# Designing a minibinder against FdxN element excision controlling factor protein

This site on the bacterial FdxN element excision controlling factor protein asks a binder to handle two kinds of chemistry at once. A stretch crowded with acidic side chains lies beside aromatic and aliphatic ones, so a partner must cover nonpolar surface without stranding the nearby charges away from water. All structures and effects on binding described here are computed, not measured, and may be mistaken.

Target sequence: MDCQVESYQAIAQEIINDYARYQPSLGEIELRAIADGDSYLLISFGWNGDRRVHSTIIHLRIVDGKFWIERDETEEGVTQDLLERNVPKSDIVLAFYHPEDRKLTEFANA

Starting binder sequence: MLRLEFPSTENTKERLQRVFESLKSSIDLTYEIEEKDGKTIPSFKAKGYEQMIEIMRKIKEELQ

Backbone model:
């Protein structure tokens, strides 16, 4: 097992847990951090008035020792959270861009 | 801010400025454009990944 992979697993878990601690107004919307294997999710669900809310706010994966950001609806971006924890840009994939477009960025292609 | 890198041709910076300025009518974005070593380097930030995707798409449409 790669010690860096275990460190990145802890970072991913910490990020989704930190976001989940910020709860909206009491009883309307819940945030839940869910991890399964190499996938880390933050799920939002509940009610906005009479409208059903159910959405994935964050979807991170760890693939071959790198973070793949599949979905990120946070205001400042999960990429910033990773950089602040000293994850280098070369270990971050902006998976929500097409592979051809990732080549234009400072981040990893894969 | 997300940085991209393009080779500098005639009007690359001006074309990118046009893209960003036209998008400001619908997207709350900030941007900068640097020219360095024969490259044009736009950097931009918006409030969500769907907006970041749309900005990328428009840049590619302009510069293709």
């Amino acid at each position: 097992m790669d010690c860096q992979v275990e460190s990145y697993q802890a970072i991913a878990q910490e990020i989704i847990n930190d976001y989940a601690r910020y709860q909206p107004s009491l009883g309307e919307i819940e945030l839940r951090a869910i991890a399964d294997g190499d996938s880390y999710l933050l799920i939002s669900f509940g009610w906005n008035g009479d409208r059903r809310v159910h959405s994935t706010i964050i979807h991170l994966r760890i693939v071959d020792g790198k973070f793949w950001i599949e979905r990120d609806e946070t205001e400042e971006g999960v990429t910033q959270d990773l950089l602040e924890r000293n994850v280098p840009k070369s270990d971050i994939v902006l998976a929500f861009y097409h592979p051809e477009d990732r080549k234009l960025t400072e981040f990893a292609n894969a | 801010m997300l940085r991209l890198e393009f080779p500098s041709t005639e009007n690359t910076k001006e074309r990118l400025q046009r893209v960003f300025e036209s998008l400001k009518s619908s997207i709350d974005l900030t941007y900068e454009i640097e020219e360095k070593d024969g490259k044009t380097i736009p950097s931009f930030k918006a409030k969500g990944y769907e907006q970041m995707i749309e900005i990328m798409r428009k840049i590619k449409e302009e510069l293709q």

The 64-residue binder lays its first strand along target Leu104 to Phe107. Its second helix runs from target Arg71, Asp72 and Glu73 across Phe96 and Tyr97 to Asp101. Each replacement is made in the binder, and each mutant is compared with the best design so far.

## Glu5→Asp

Binder Glu5, in the first strand, makes a backbone-to-backbone hydrogen bond with target Leu104. Shortening it to aspartate is predicted to be harmless. The bond persists, as suits a contact made by the main chain, but with no gain the starting design stays.

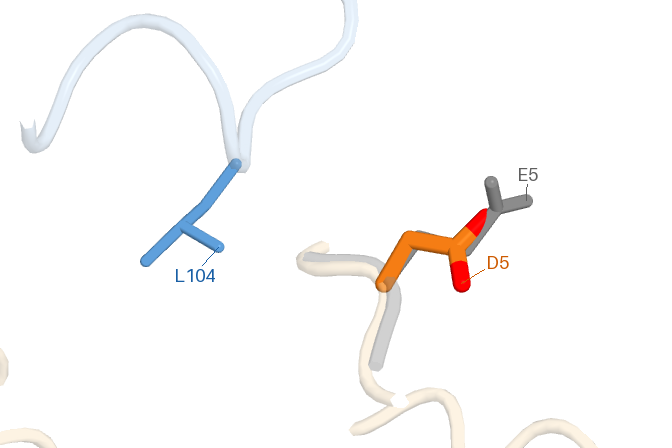
Glu5→Asp beside target Leu104, with the old side chain in gray, the new one in orange and target residues in blue. These views use one predicted model apiece and draw its polar contacts as dashes; a bond that most other predictions lack is treated as absent in the text.

## Tyr49→Ser

Binder Tyr49, in the second helix, hydrogen-bonds to target Arg71 and rests against Arg71, Asp72, Glu73 and Phe96. With serine here, predicted binding is much stronger.

Ser49 bonds to the backbone of Asp72 through both its main chain and its hydroxyl, hydrogen-bonds to Glu73 and still touches Phe96. Binder Leu2, Lys47 and Glu50 gain contacts with target Leu94, Glu75 and Arg71, respectively. The small side chain probably lets the helix settle close enough to form bonds that the ring obstructed. This mutant becomes the best design so far.

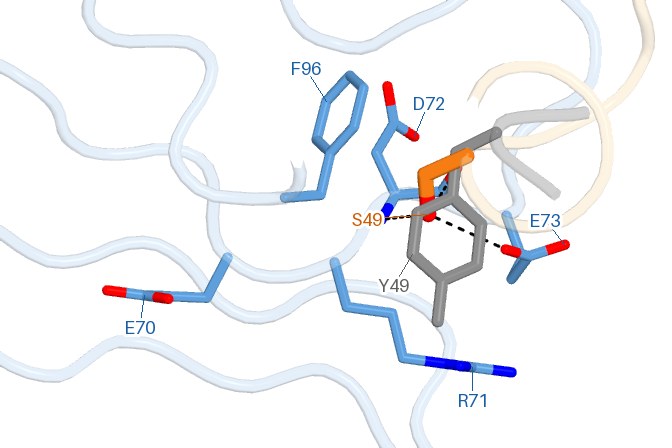
Tyr49→Ser among target Glu70, Arg71, Asp72, Glu73 and Phe96.

## Glu5→Ser

Binder Glu5 still pairs its backbone with target Leu104. Serine in its place is predicted to diminish binding sharply. The pairing disappears, and Ser5 hydrogen-bonds to target Glu106 instead. Binder Met1 attaches to target Glu75 and Glu76, while Leu2 leaves Leu94, Tyr97 and Thr105 for Phe96. The strand appears to have slipped. Either acid at position 5 may discourage this by avoiding Glu106, whereas a hydroxyl is drawn to it. Glu5 stays.

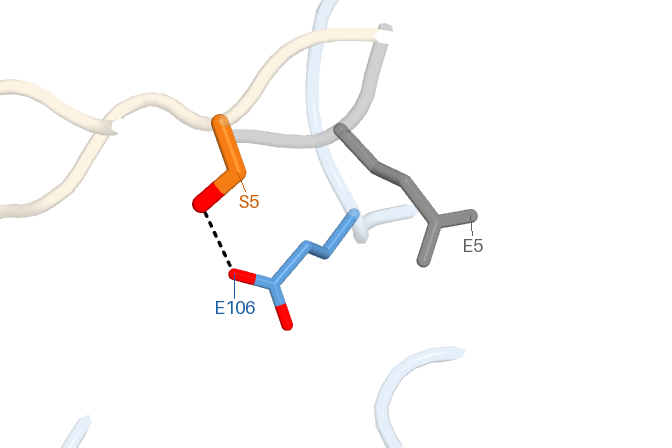
Glu5→Ser near target Glu106, with the old binder laid onto the new pose.

## Ile53→Ala

Binder Ile53, in the second helix, lies against the rings of target Phe96 and Tyr97. The alanine mutant underperforms in silico and is set aside. Ala53 reaches only Tyr97, and the Leu2 contact with target Leu94, the Glu5 backbone bond and the salt bridge from binder Lys45 to target Glu76 all go. In this setting, uncovering Phe96 seems to loosen the wider interface.

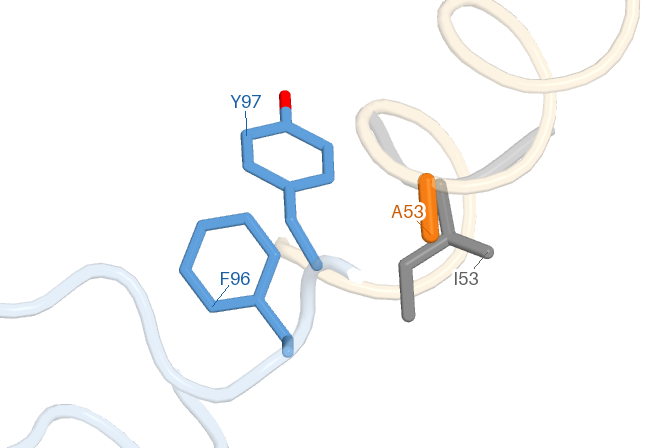
Ile53→Ala next to target Phe96 and Tyr97.

## Leu2→Trp

Binder Leu2 nestles among target Leu94, Tyr97, Thr105 and Phe107. Predicted binding is far weaker with tryptophan. The indole keeps Leu94 but otherwise moves to Ile69, Asp72, Gly77, Thr79 and Phe96. Binder Arg3 and Leu4 lose their usual partners, and Glu5 approaches the like charge of target Glu106. The ring is probably too large for the original niche and drags the strand elsewhere, so leucine is retained.

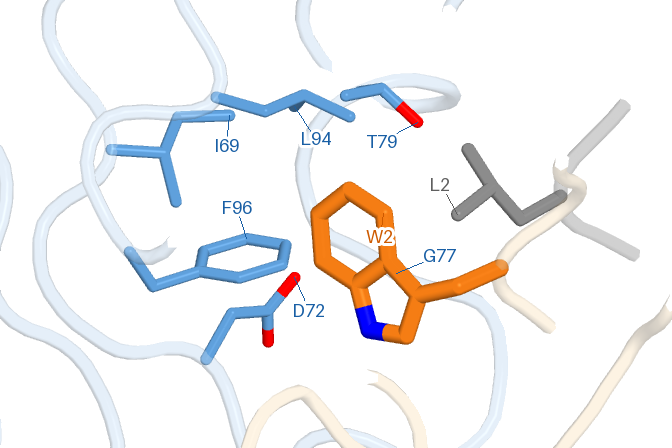
Leu2→Trp with target Ile69, Asp72, Gly77, Thr79, Leu94 and Phe96, the old binder overlaid on the new pose.

## Leu4→Met

Binder Leu4 sits against target Leu104 and Thr105. Methionine is predicted to be harmful and is not kept. It touches Leu104 alone, which suggests that nonpolar character is not enough: branched leucine may span the two residues better than a flexible, linear chain.

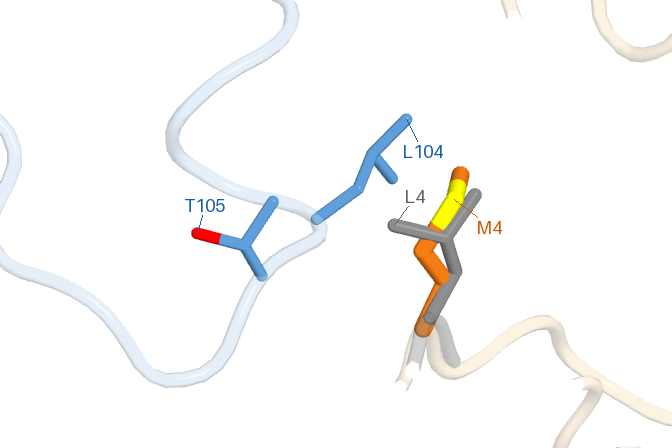
Leu4→Met beside target Leu104 and Thr105.

## Arg3→Thr

Binder Arg3 leans on target Glu106, though the salt bridge they share in the starting design is absent by now. Threonine leaves predicted binding about the same. It only grazes target Leu104, Thr105 and Glu106, so the arginine contact likely contributes little. Lacking an improvement, the design keeps Arg3.

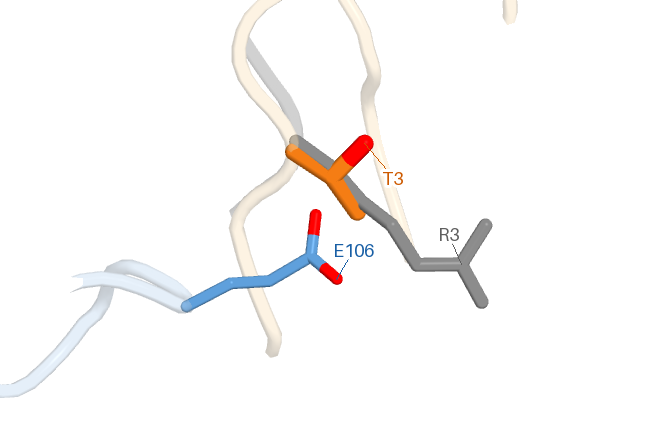
Arg3→Thr near target Glu106.

## Ser49→Glu

Binder Ser49 hydrogen-bonds to target Asp72 and Glu73 and touches Phe96. Glutamate underperforms by a wide margin in silico. It keeps the bonds to Asp72 and forms a salt bridge with Arg71, but binder Glu50 loses its own bridge to that arginine. The new carboxylate also sits near Glu73. Repulsion and extra bulk plausibly outweigh a salt bridge that has merely changed hands, and Ser49 remains.

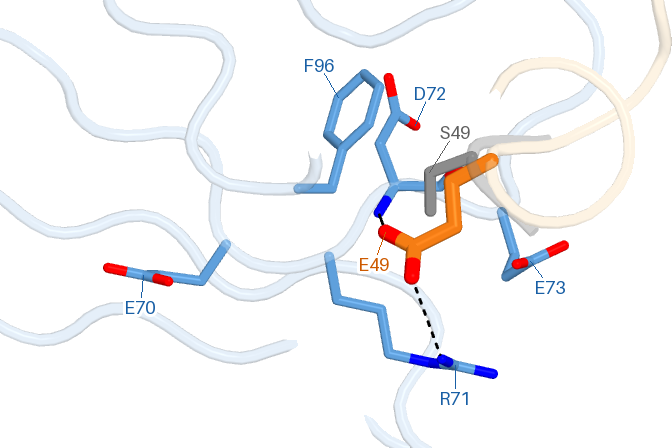
Ser49→Glu among target Glu70, Arg71, Asp72, Glu73 and Phe96.

## Phe44→Trp

Binder Phe44, in the third strand, only brushes target Tyr97. Enlarging it to tryptophan is predicted to be very harmful. The new ring gains no real contact, while binder Leu2 loses target Leu94 and both Glu5 and Phe6 lose Leu104. The added bulk may disturb the binder's own packing and displace its first strand. The mutant is dropped.

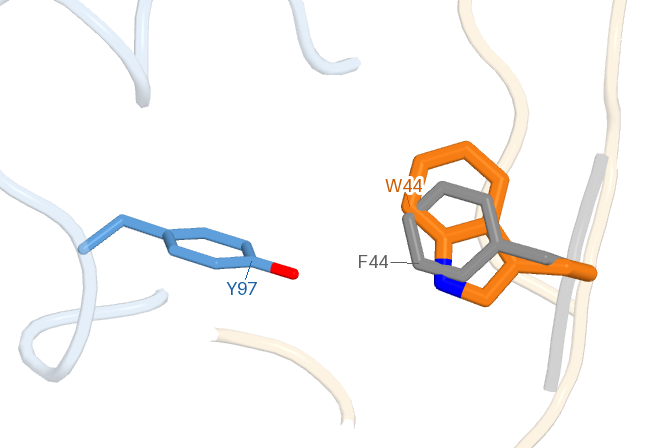
Phe44→Trp near target Tyr97.

## Met56→Gln

Binder Met56, in the second helix, covers target Tyr97 and Asp101. Glutamine makes predicted binding much weaker, so methionine stays. Gln56 touches both residues and even adds a hydrogen bond to Asp101, so the contacts alone do not explain the result. One possibility is that taking a polar amide out of water costs more than the bond repays.

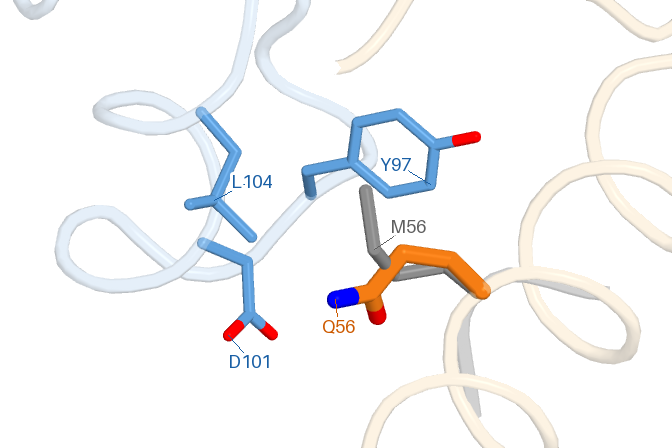
Met56→Gln with target Tyr97, Asp101 and Leu104.

## Gly48→Gln

Binder Gly48, in the loop before the second helix, makes only glancing contact with target Asp72, Glu73 and Thr74. Glutamine is predicted to diminish binding greatly and is discarded. The mutant has no reliably modelled position on the target, so its contacts cannot be read. The turn may need glycine's backbone freedom, or may have no room for a side chain.

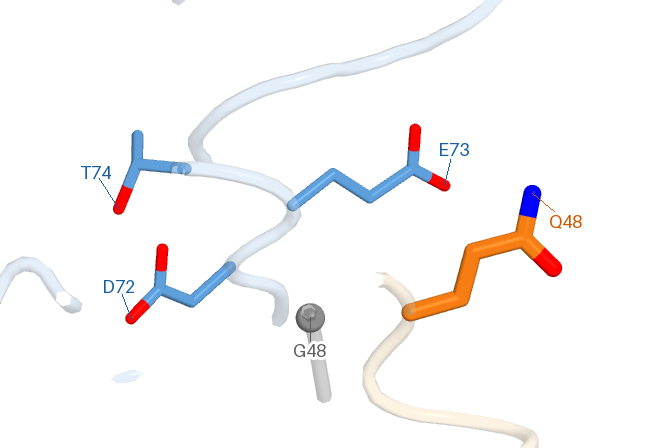
Gly48→Gln near target Asp72, Glu73 and Thr74.

## Met52→Lys

Binder Met52, in the second helix, hydrogen-bonds to target Tyr97 through its backbone. Lysine is predicted to boost binding. It preserves that bond and adds packing against Phe96, although binder Leu2 loses target Thr105. Its methylene groups can cover the ring, and its positive charge may suit this acidic site even though no salt bridge appears. The design carrying Tyr49→Ser + Met52→Lys is now the best so far.

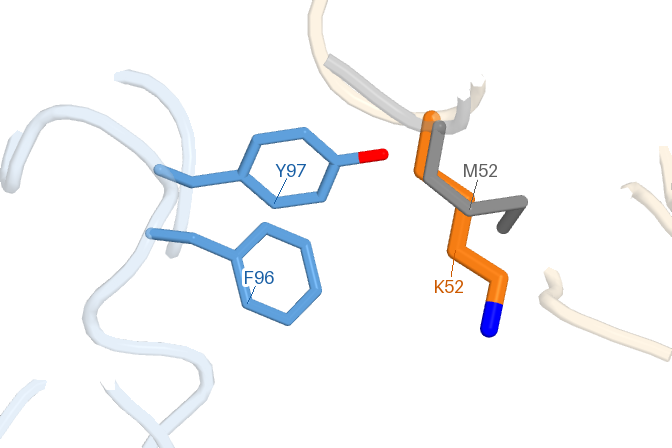
Met52→Lys beside target Phe96 and Tyr97.

## Leu4→Asp

Binder Leu4 again starts from its contacts with target Leu104 and Thr105. The aspartate mutant falls far behind in silico. Asp4 touches Leu104 and takes over the backbone bond from Glu5, while binder Phe6 loses Leu104 and Lys45 loses target Glu76. A short, charged side chain is a poor cover for this surface, and the strand seems to shift in response. Leucine stays.

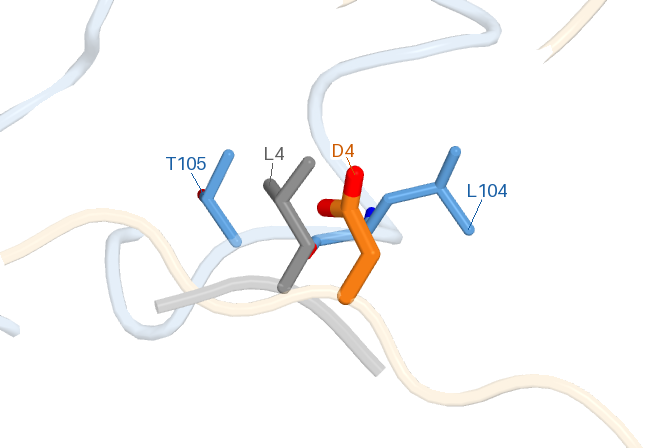
Leu4→Asp beside target Leu104 and Thr105.

## Ile53→Ala alongside Lys52

With Lys52 present, binder Ile53 rests only on target Phe96. This time alanine is predicted to be harmless, although it scarcely reaches Phe96 or Tyr97. Lys52 now covers Phe96 too, which may make isoleucine dispensable in a way it is not beside Met52. The effect of a replacement can thus depend on its neighbors. With nothing gained, Ile53 is kept.

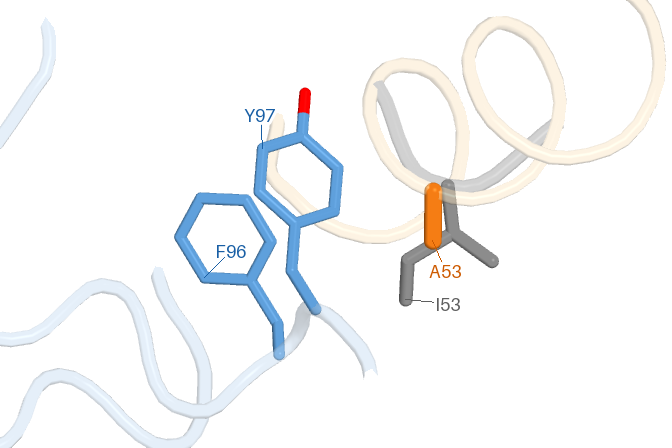
Ile53→Ala in the Lys52 design, with target Phe96 and Tyr97.

## Thr9→Leu

Binder Thr9 lies in a loop and has no lasting contact with the target. Predicted binding is essentially unchanged with leucine, which likewise finds no partner. The position seems too remote for added nonpolar surface to matter, and threonine remains.

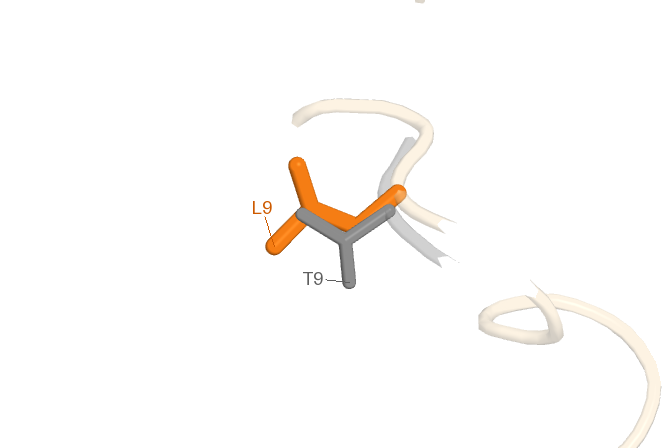
Thr9→Leu, with no target residue close enough to be drawn.

## Ile53→Met

Binder Ile53 still has target Phe96 as its partner. The methionine mutant performs about equally in silico and is not adopted. It reaches Tyr97 as well as Phe96, yet the extra contact brings no predicted benefit. Together with the alanine result, this suggests a tolerant position once Lys52 is in place.

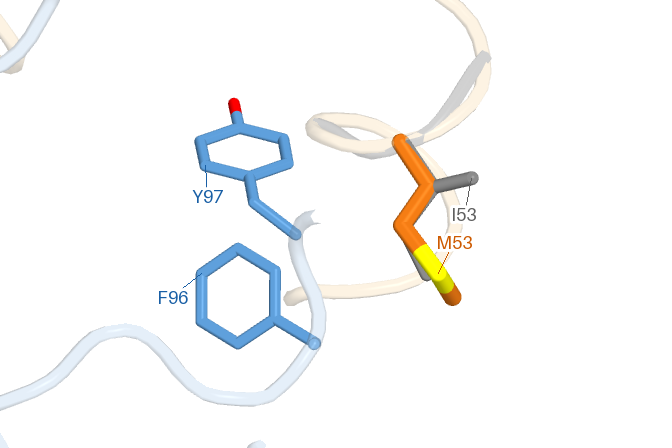
Ile53→Met against target Phe96 and Tyr97.

## Glu50→Asp

Binder Glu50 touches target Arg71 and Glu73, forming a salt bridge with the former and bonding through its backbone to the latter despite their like charges. Aspartate is predicted to be neutral. It gives up packing on Arg71 but retains the bridge and the backbone bond, so side-chain length appears secondary here. Glu50 is carried forward.

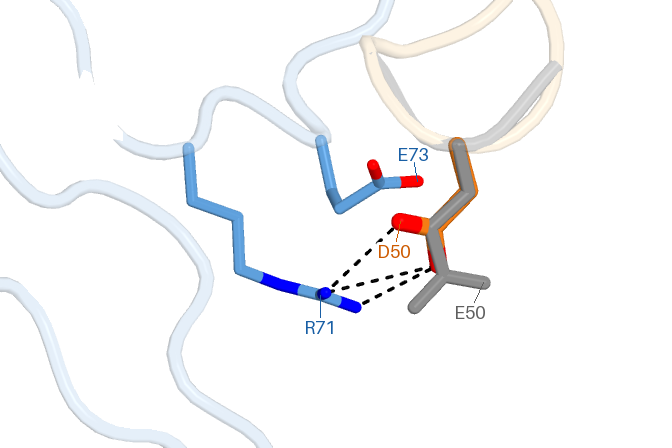
Glu50→Asp with target Arg71 and Glu73.

## Phe6→Ser

Binder Phe6, in the first strand, lies against target Leu104. Serine is predicted to diminish binding severely. It makes no lasting contact, and the Leu4 contact with target Thr105 vanishes along with the backbone bonds from binder Glu5 and Lys52, though Lys52 gains packing on Tyr97. The ring probably steadies the strand and may also support the binder's core. Phe6 stays.

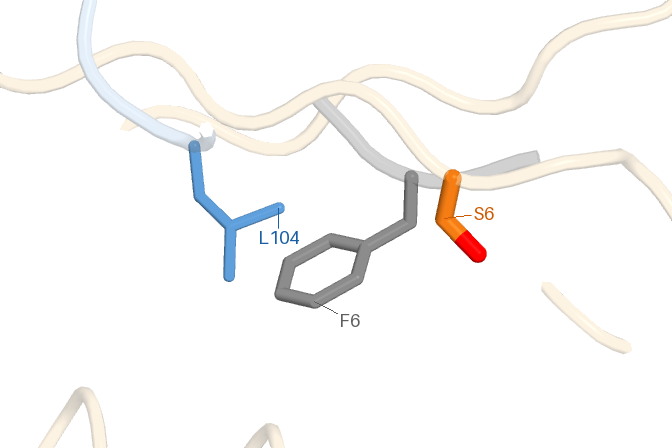
Phe6→Ser near target Leu104.

## Ser49→His

Binder Ser49 holds its hydrogen bonds to target Asp72 and Glu73 and its contact with Phe96. With histidine, predicted binding is weaker. The ring lies against Arg71, Glu73 and Phe96 and some hydrogen bonding survives, but the backbone-to-backbone bond with Asp72 does not. Binder Gly48 gains a backbone bond to Glu73, while Glu50 loses its own and Asp28 nears the like charge of target Glu75. Like tyrosine and glutamate, histidine seems too large for the close fit that serine allows, so serine is kept.

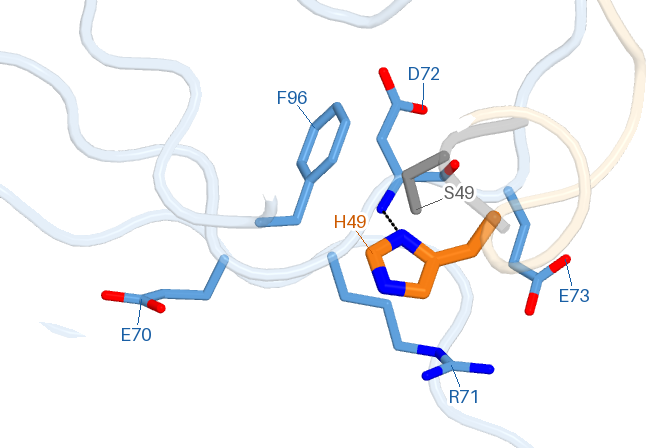
Ser49→His among target Glu70, Arg71, Asp72, Glu73 and Phe96.

## The resulting design

The best design overall carries Tyr49→Ser + Met52→Lys. Its predicted binding is much stronger than that of the starting design, and its interface is modelled with confidence.

Final binder sequence: MLRLEFPSTENTKERLQRVFESLKSSIDLTYEIEEKDGKTIPSFKAKGSEQKIEIMRKIKEELQ

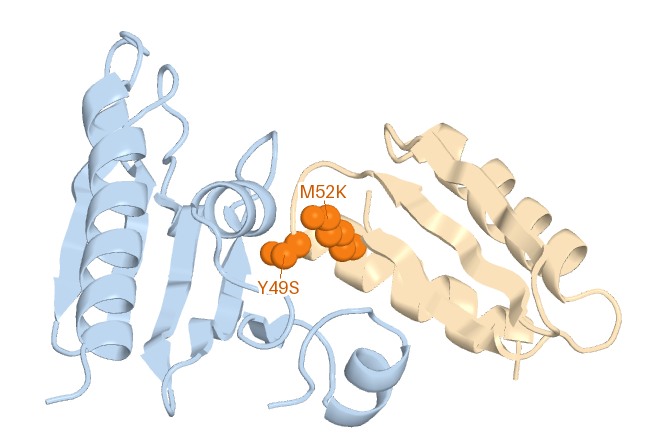
The whole final complex, with the target in pale blue, the binder in pale orange and the side chains that differ from the start as orange spheres.

## What this target wants from a binder

At target Asp72 and Glu73, the predictions favor a small hydrogen-bonding residue, serine at binder position 49, preceded by Gly48. Either acid serves at position 50 opposite Arg71. Over target Phe96 and Tyr97, they favor Lys52 and nonpolar Met56, with position 53 accepting isoleucine, methionine or alanine once Lys52 is present. Binder Lys45 and Lys60 form salt bridges with target Glu76 and Asp101, though neither is tested by replacement.

Along target Leu104 to Phe107, the predictions favor a strand with Leu2, Leu4 and Phe6 supplying nonpolar contacts and an acidic residue at position 5 pairing its backbone with Leu104. Positions 3 and 9 look permissive, on one replacement each.

The predictions argue against added bulk at positions 2, 44, 48 and 49, against the polar replacements tried at 4, 6 and 56, and against serine at 5. Throughout, they favor keeping the strand and helix seated together over gaining an isolated hydrogen bond or salt bridge.